The target was a PadR family transcriptional regulator from Thermoprotei.

Target sequence: MSRAYRRLVRKLTVEVLWLYVAKVIADSGPMRAYDIRKAIEARFGFRPRAMTVYTVVYRMVREGLLQPVRVGDSTVYSLTELGRRELEAALEYLKRVVLGLSSGSGGPSP

Starting nanobody, numbered sequentially along the chain: QVKLQESGGGLVQPGGSLRLSCASSVPTSSLLPMGWYRQAPGKQRELVAGIFADGTKHYADSVKGRFTISRDDAKNTVFLQMNSLTTEDTAVYYCNAMREERDDFVEYWGQGTQVTVSS

Backbone model:
């Protein structure tokens, strides 16, 4: 794989990790940060570092995309209404990017 | 440039304790997480413990209940209290910090300090 291709993969996985965090929670319901990391690896085939996942979760809580919920001695994270809307908007944006890049030379962008 | 300086490593008997320190050249309040990783010979580096500015803590399952991470922002220092040590805790321990820059994370690493648990 070229260096450019490897950069693309990193930019679309680890560097936008919040998308994958939001997606696994949206599909599976509230989960612990440890379980989020496992779910990302199982579903998407890449292994983010644990502290990177925890830092992304921390930021998403501060930004209002996730909310922590105490369950016994554990904390689980659920997707907020804002988090769901932001995930949907991001997926729609990525669809437009893929369509635009997949078009021939005569295909207009929005 | 964030510089991280570890100290407190050494040789200890099984069942013993050590306290690691990591001093930061910048205010620790400006760092999102700080934490400790370790790497044993022939193994991959693994997260041991992390602490955020709000006091939120994370531990690897293998050390939970035995190790305690803490921070003292007045001293710009993060500590790892390591109790009930076993030979499996023998590793180089690295301090790590992340700082938010340009909407992303930049990681900083210390030089490492050796912890050896042996009879």
């Amino acid at each position: 794989m070229s260096r450019a291709y490897r950069r693309l993969v990193r930019k679309l996985t680890v560097e936008v990790l919040w998308l994958y965090v939001a997606k696994v929670i949206a599909d599976s319901g509230p989960m612990r940060a440890y379980d989020i990391r496992k779910a990302i690896e199982a579903r998407f085939g890449f292994r983010p570092r644990a502290m990177t996942v925890y830092t992304v979760v921390y930021r998403m809580v501060r930004e209002g995309l996730l909310q922590p919920v105490r369950v016994g001695d554990s904390t689980v994270y659920s997707l907020t209404e804002l988090g769901r809307r932001e995930l949907e908007a991001a997926l729609e944006y990525l669809k437009r990017v893929v369509l635009g890049l997949s078009s021939g030379s005569g295909g207009p962008s929005p | 440039q964030v510089k991280l300086q570890e100290s407190g490593g050494g040789l200890v008997q099984p069942g013993g304790s050590l306290r690691l320190s990591c001093a930061s050249s910048v205010p620790t309040s400006s760092l999102l997480p700080m934490g400790w990783y370790r790497q044993a010979p022939g193994k991959q580096r693994e997260l041991v413990a992390g602490i955020f500015a709000d006091g939120t803590k994370h531990y690897a399952d293998s050390v939970k209940g035995r190790f305690t991470i803490s921070r003292d922002d007045a001293k710009n220092t993060v500590f790892l209290q390591m109790n009930s040590l076993t030979t499996e805790d023998t590793a180089v321990y690295y301090c790590n910090a992340m700082r938010e820059e340009r909407d992303d994370f930049v990681e900083y690493w210390g030089q490492g300090t050796q912890v050896t648990v042996s009879s």

All structures and outcomes described here were predicted by computation, not measured in an assay.

## Round 1: Phe52Leu

The substitution Phe52Leu, in the binder's CDR2 loop, gave a poorer predicted binder than the starting design. Neither sequence could be placed reliably on the target, so contacts could not explain the difference.

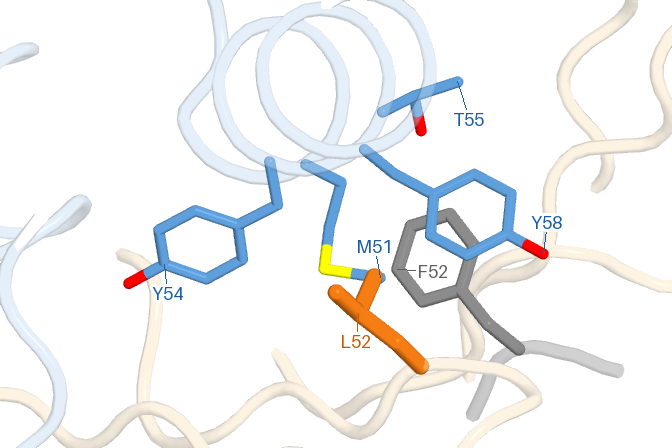
Phe52Leu, with the old side chain in gray, the new one in orange, and target Met51, Tyr54, Thr55 and Tyr58 in blue. Throughout, dashed lines are the polar contacts of just the one model drawn; the text goes by what most predictions agree on, which may be fewer bonds.

## Round 2: His58Phe

His58Phe, also in CDR2, made a better predicted binder and was kept. The nanobody now took up a defined position, with its new ring against target Met51 and Tyr54. Phenylalanine probably suited these largely nonpolar side chains better than the more polar histidine had.

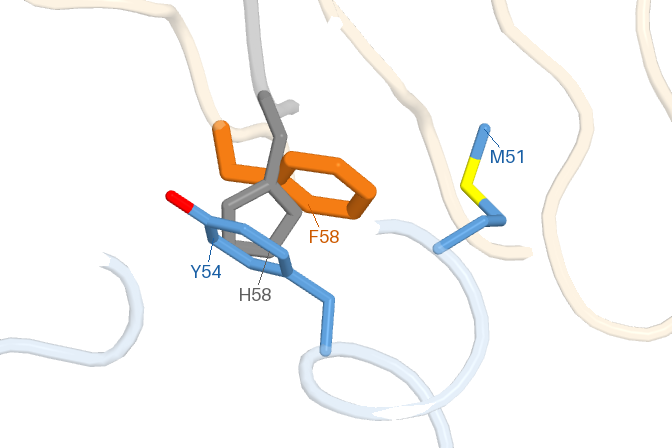
His58Phe beside target Met51 and Tyr54.

## Round 3: Pro33Val

Adding Pro33Val in CDR1 produced a better predicted binder, which became the best design so far. Valine lay against target Met51, as proline had. Elsewhere, binder Thr56 gained contact with target Tyr58, and binder Lys64 formed a hydrogen bond to the backbone of target Asp73. Removing proline's backbone constraint may have let the nanobody settle more closely.

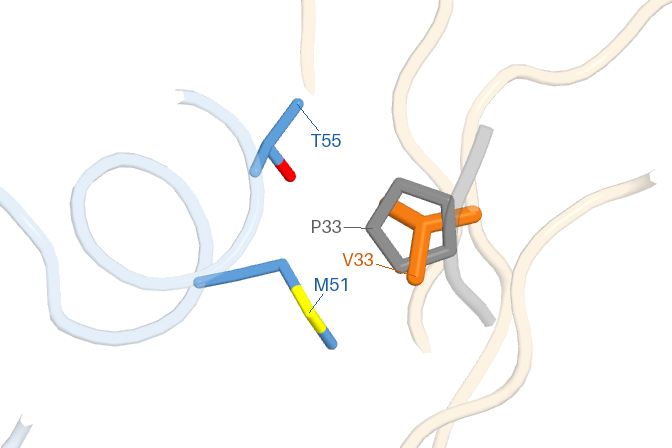
Pro33Val with target Met51 and Thr55.

## Round 4: Phe52Asp

With Phe52Asp, the design became a far poorer predicted binder. The phenylalanine had rested on Thr55 and Tyr58 of a target helix, and without it no reliable binding arrangement emerged. Together with the leucine result, this suggested that the site favored a broad aromatic side chain.

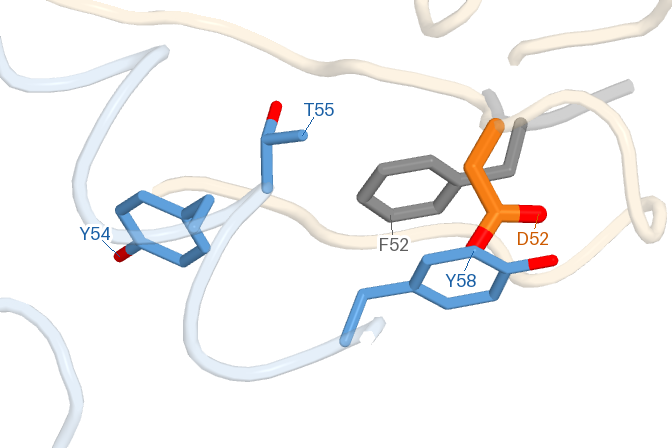
Phe52Asp overlaid on the earlier pose, with target Tyr54, Thr55 and Tyr58.

## Round 5: Positions 52, 56, 58 and 103

Phe52Leu, Thr56Val, Phe58Gly and Asp103Ala together yielded a much poorer predicted binder with no dependable placement. The three CDR2 residues had collectively covered target Met51, Tyr54, Thr55 and Tyr58, while binder Asp103 in CDR3 only grazed target Glu15. Losing both rings was a plausible cause, although the effects could not be separated.

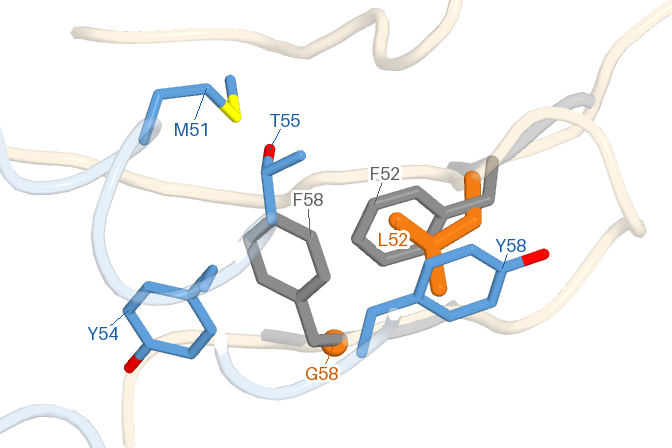
Phe52Leu and Phe58Gly overlaid on the earlier pose, with target Met51, Tyr54, Thr55 and Tyr58.

## Round 6: Asp54Gln

The CDR2 variant Asp54Gln was a far poorer predicted binder. Like aspartate, glutamine touched target Tyr58 and hydrogen-bonded to it. That tyrosine lost contact with binder Thr56 and gained contact with binder Leu32, a modest exchange that did not explain so large a decline.

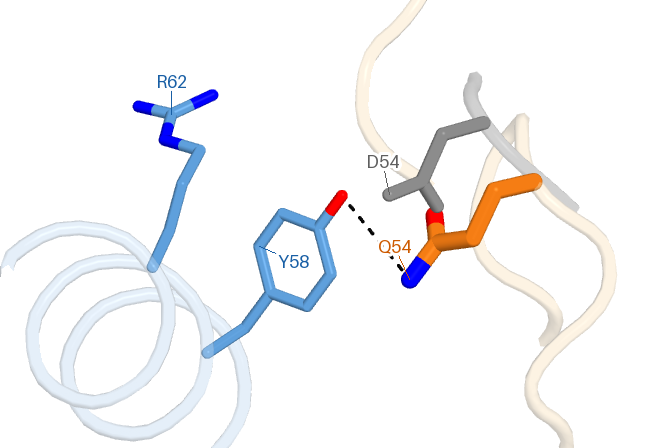
Asp54Gln with target Tyr58 and Arg62.

## Round 7: Positions 33, 35, 58 and 103

Combining Val33Ile, Gly35Asn, Phe58Arg and Asp103Val gave a much poorer predicted binder whose position was uncertain. Binder Val33, Phe58 and, marginally, Gly35 had all touched target Met51. Added bulk and polarity around that methionine may have spoiled the fit, but no single substitution could be blamed.

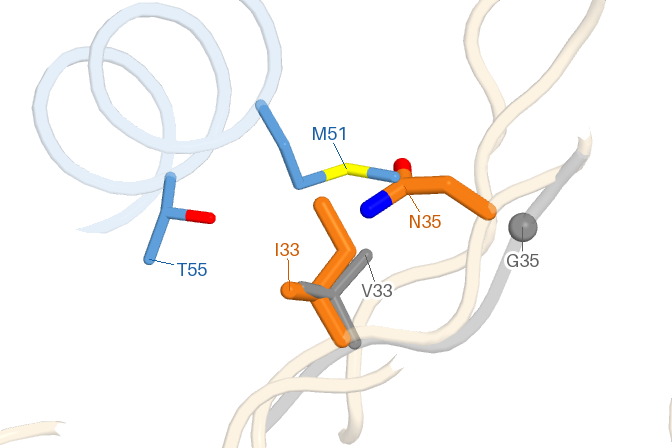
Val33Ile and Gly35Asn overlaid on the earlier pose, with target Met51 and Thr55.

## Round 8: Phe58Asp

Phe58Asp left predicted binding about unchanged and was not kept. Whereas phenylalanine had lain against target Met51 and Tyr54, aspartate formed a salt bridge with target Arg32. It also hydrogen-bonded to the target's Tyr54 and Tyr34 backbone, packing against both residues.

The nanobody shifted, bringing its Leu32 onto target Tyr58 and its Val33 and Phe52 onto target Tyr54. However, binder Phe52 left target Thr55, and binder Asp54 lost its hydrogen bond and packing with target Tyr58. Gains and losses apparently balanced.

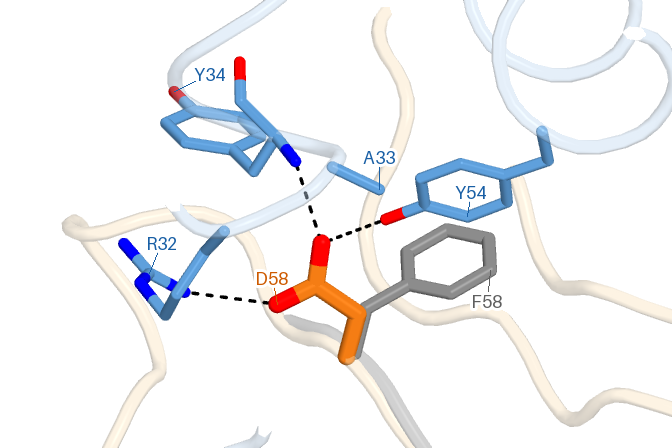
Phe58Asp with target Arg32, Ala33, Tyr34 and Tyr54, the old binder overlaid on the new pose.

## Round 9: Phe105Gln

In CDR3, Phe105Gln resulted in a poorer predicted binder. The ring had spanned target Thr52, Thr55 and Arg59 along one helix face, whereas glutamine only brushed the last two. Binder Met98 also lost contact with target Thr55. A flexible, polar side chain seemed unable to replace the ring's broad surface.

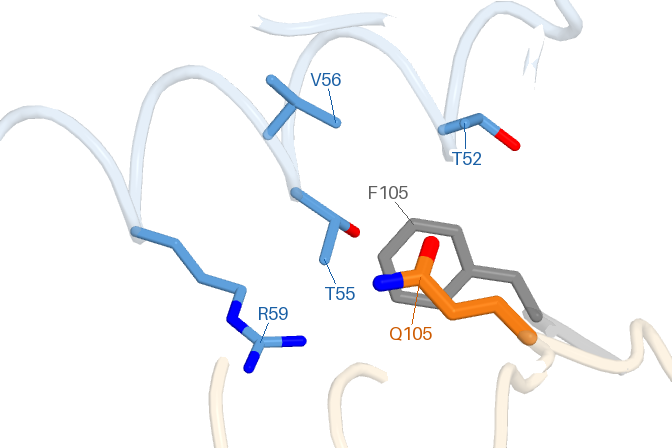
Phe105Gln with target Thr52, Thr55, Val56 and Arg59.

## Round 10: Glu100Gly

A poorer predicted binder came from Glu100Gly in CDR3. Glutamate had formed a salt bridge with target Arg59, which glycine scarcely reached. Loss of that charge pair was the likely cost.

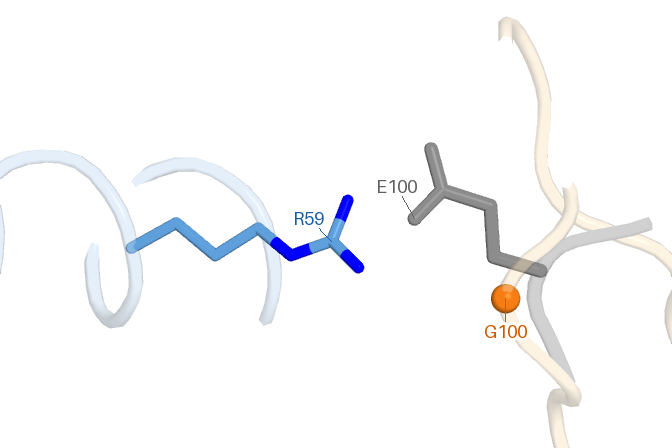
Glu100Gly beside target Arg59.

## Round 11: Positions 32, 52, 58 and 100

Leu32Val, Phe52Gly, Phe58Leu and Glu100Ile made a far poorer predicted binder that could not be positioned with confidence. Binder Leu32 in CDR1 had only skimmed target Thr55, but the other substitutions removed two rings from the target helix and the salt bridge to target Arg59. Any of these changes could have contributed.

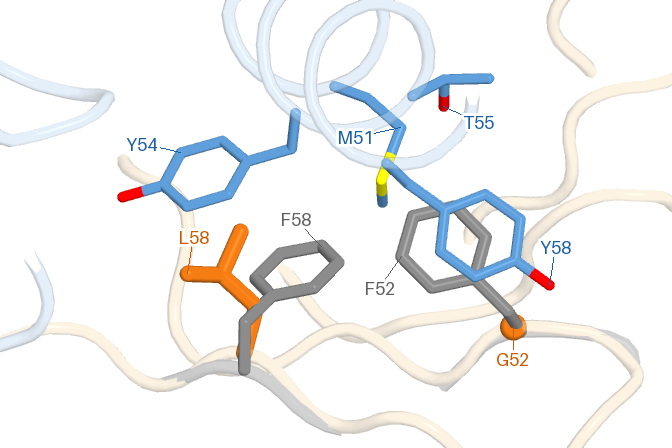
Phe52Gly and Phe58Leu overlaid on the earlier pose, with target Met51, Tyr54, Thr55 and Tyr58.

## Round 12: Positions 32, 56 and 58

Leu32Val, Thr56Pro and Phe58Asp made a better predicted binder than the best design so far, that of round 3, and all were carried forward. Binder residue 32 traded a glancing contact with target Thr55 for packing on target Tyr58, while binder residue 56 moved from that tyrosine to Thr75 on a target strand. The aspartate repeated its round 8 interactions with target Arg32, Tyr34 and Tyr54.

As the nanobody shifted, its Val33 and Phe52 reached target Tyr54, and its Tyr59 backbone hydrogen-bonded to target Arg32. Binder Leu47 left target Met51, binder Phe52 left target Thr55, and binder Asp54 lost its hydrogen bond to target Tyr58. Since Phe58Asp alone had been neutral, the gain presumably required one or both companion substitutions.

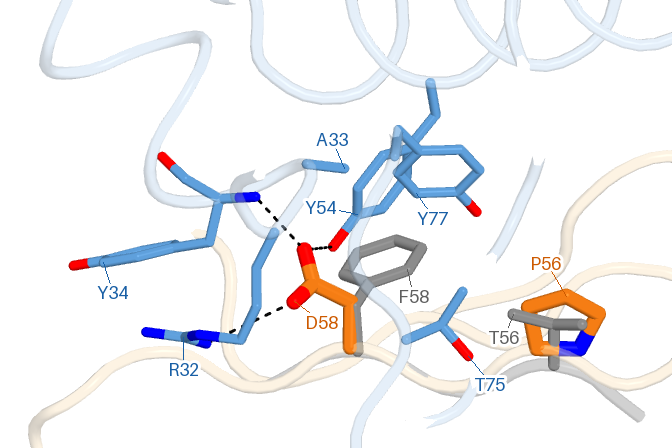
Phe58Asp and Thr56Pro with target Arg32, Tyr34, Tyr54 and Thr75, the old binder overlaid on the new pose.

## Round 13: Positions 52, 59 and 98

The variant carrying Phe52Met, Tyr59Met and Met98Arg was a much poorer predicted binder. Binder Met52 kept the contacts with target Tyr54 and Tyr58 and added target Val57, but binder Met59 lost the backbone hydrogen bond to target Arg32. Binder Arg98 stayed on target Met51, left target Thr55 and brought positive charge close to target Arg49. Repulsion may have compounded the loss of the rings and hydrogen bond.

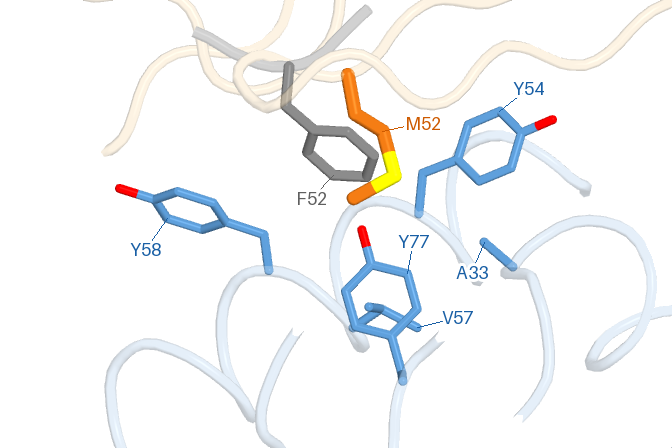
Phe52Met with target Ala33, Tyr54, Val57, Tyr58 and Tyr77.

## Round 14: Glu100Phe

Glu100Phe gave a poorer predicted binder. In the shifted arrangement, glutamate had paired with target Arg62, while phenylalanine merely grazed target Arg59. As with glycine, the result pointed to a preference for negative charge beside these arginines.

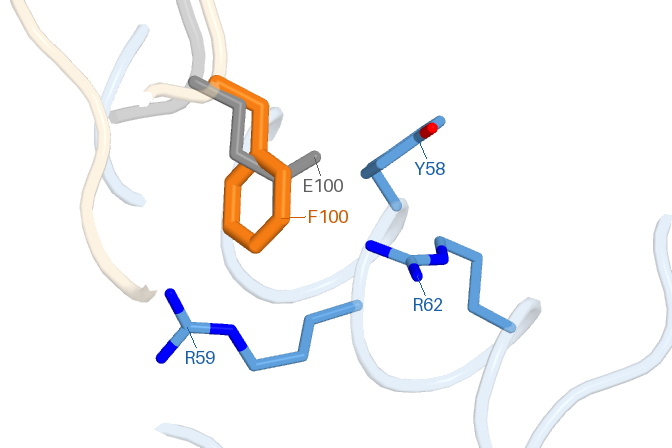
Glu100Phe with target Tyr58, Arg59 and Arg62.

## Round 15: Asp58Arg

The charge reversal Asp58Arg produced a far poorer predicted binder. Arginine still touched target Tyr54 but lost the aspartate's hydrogen bonds and salt bridge. The nanobody moved, regaining some earlier helix contacts while separating its Pro56 from target Thr75 and breaking the hydrogen bond from its Tyr59 to target Arg32. A long, positive side chain was probably ill suited to the neighborhood of that target arginine.

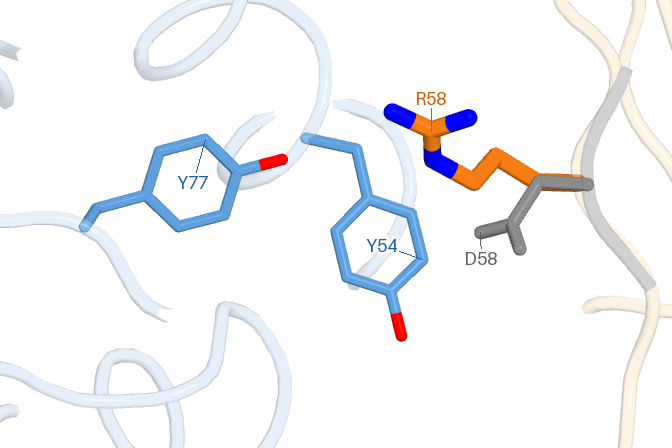
Asp58Arg with target Tyr54 and Tyr77, the old binder overlaid on the new pose.

## Round 16: Ala53Arg

With Ala53Arg in CDR2, the nanobody was a better predicted binder and became the best design so far. Alanine had made no consistent contact, whereas arginine hydrogen-bonded to target Tyr58. Its greater reach and polar tip likely accounted for the gain.

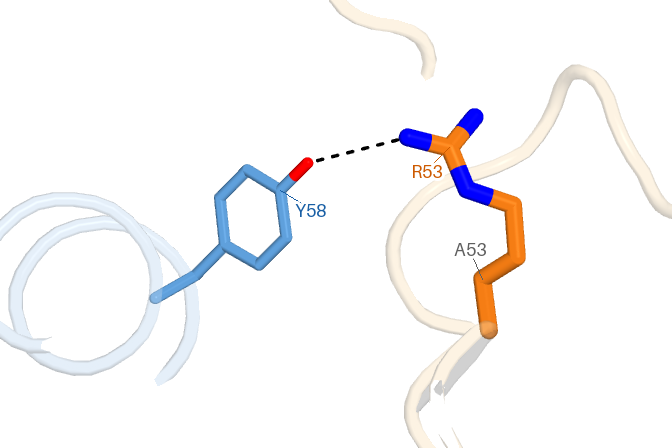
Ala53Arg beside target Tyr58.

## Round 17: Positions 32, 54, 98 and 102

Together, Val32Phe, Asp54Gln, Met98Ala and Arg102Gly yielded a better predicted binder and were kept. Binder Phe32 covered target Thr55 as well as Tyr58, while binder Ala98 retained target Met51 but gave up Thr55. Binder Gly102 lightly touched target Arg59, where the old arginine had lacked a steady partner. Binder residue 54 only brushed target Tyr58 before and after, so glutamine may have mattered less here than in round 6.

Elsewhere, binder Lys57 met target Asp73, binder Glu100 met target Tyr58, and the binder's Asp104 backbone hydrogen-bonded to target Arg59. Binder Tyr37 and Asn96 left target Met51, and binder Phe105 left target Arg59. No substitution could be credited alone.

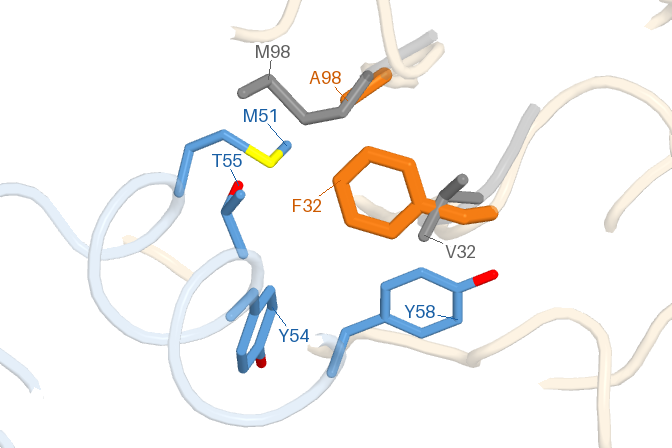
Val32Phe and Met98Ala with target Met51, Tyr54, Thr55 and Tyr58.

## The resulting design

The round 17 design was the best overall, a far better predicted binder than the start, with a confidently modelled interface. It carried Leu32Phe, Pro33Val, Ala53Arg, Asp54Gln, Thr56Pro, His58Asp, Met98Ala and Arg102Gly.

Final sequence: QVKLQESGGGLVQPGGSLRLSCASSVPTSSLFVMGWYRQAPGKQRELVAGIFRQGPKDYADSVKGRFTISRDDAKNTVFLQMNSLTTEDTAVYYCNAAREEGDDFVEYWGQGTQVTVSS

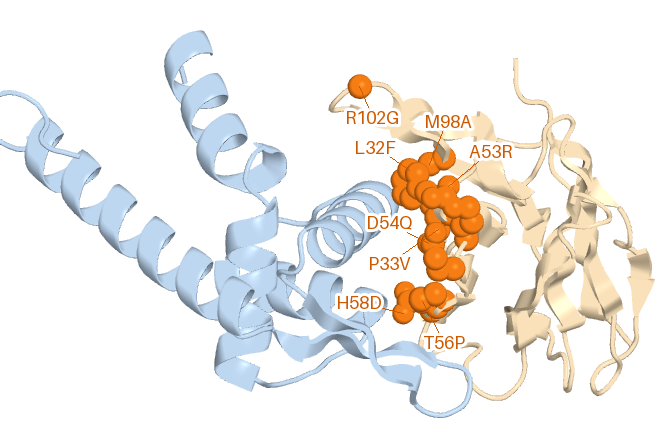
The final complex, with the target in pale blue, the binder in pale orange and side chains that differ from the start as orange spheres.

The predictions favored nonpolar cover for the target helix bearing Met51, Tyr54, Thr55 and Tyr58: aromatic rings at binder positions 52 and 105, valine at 33 and, less certainly, phenylalanine at 32. Around this core, they favored an acid at binder position 100 facing target Arg59 and Arg62, and a long hydrogen-bonding side chain at binder position 53. Binder position 58 accepted phenylalanine or aspartate in different poses, with aspartate prevailing in the company of binder Val32 and Pro56. In the final model, binder Pro56, Lys57 and Tyr59 also engaged the target around Asp73 and Thr75, while binder Asp61 paired with target Arg32 and Lys38, and binder Glu107 with target Arg49.

The predictions disfavored removing the binder's rings at 52 and 105 or its charge at 100, and placing arginine at 58 or, more tentatively, 98, where the target already presented positive charge.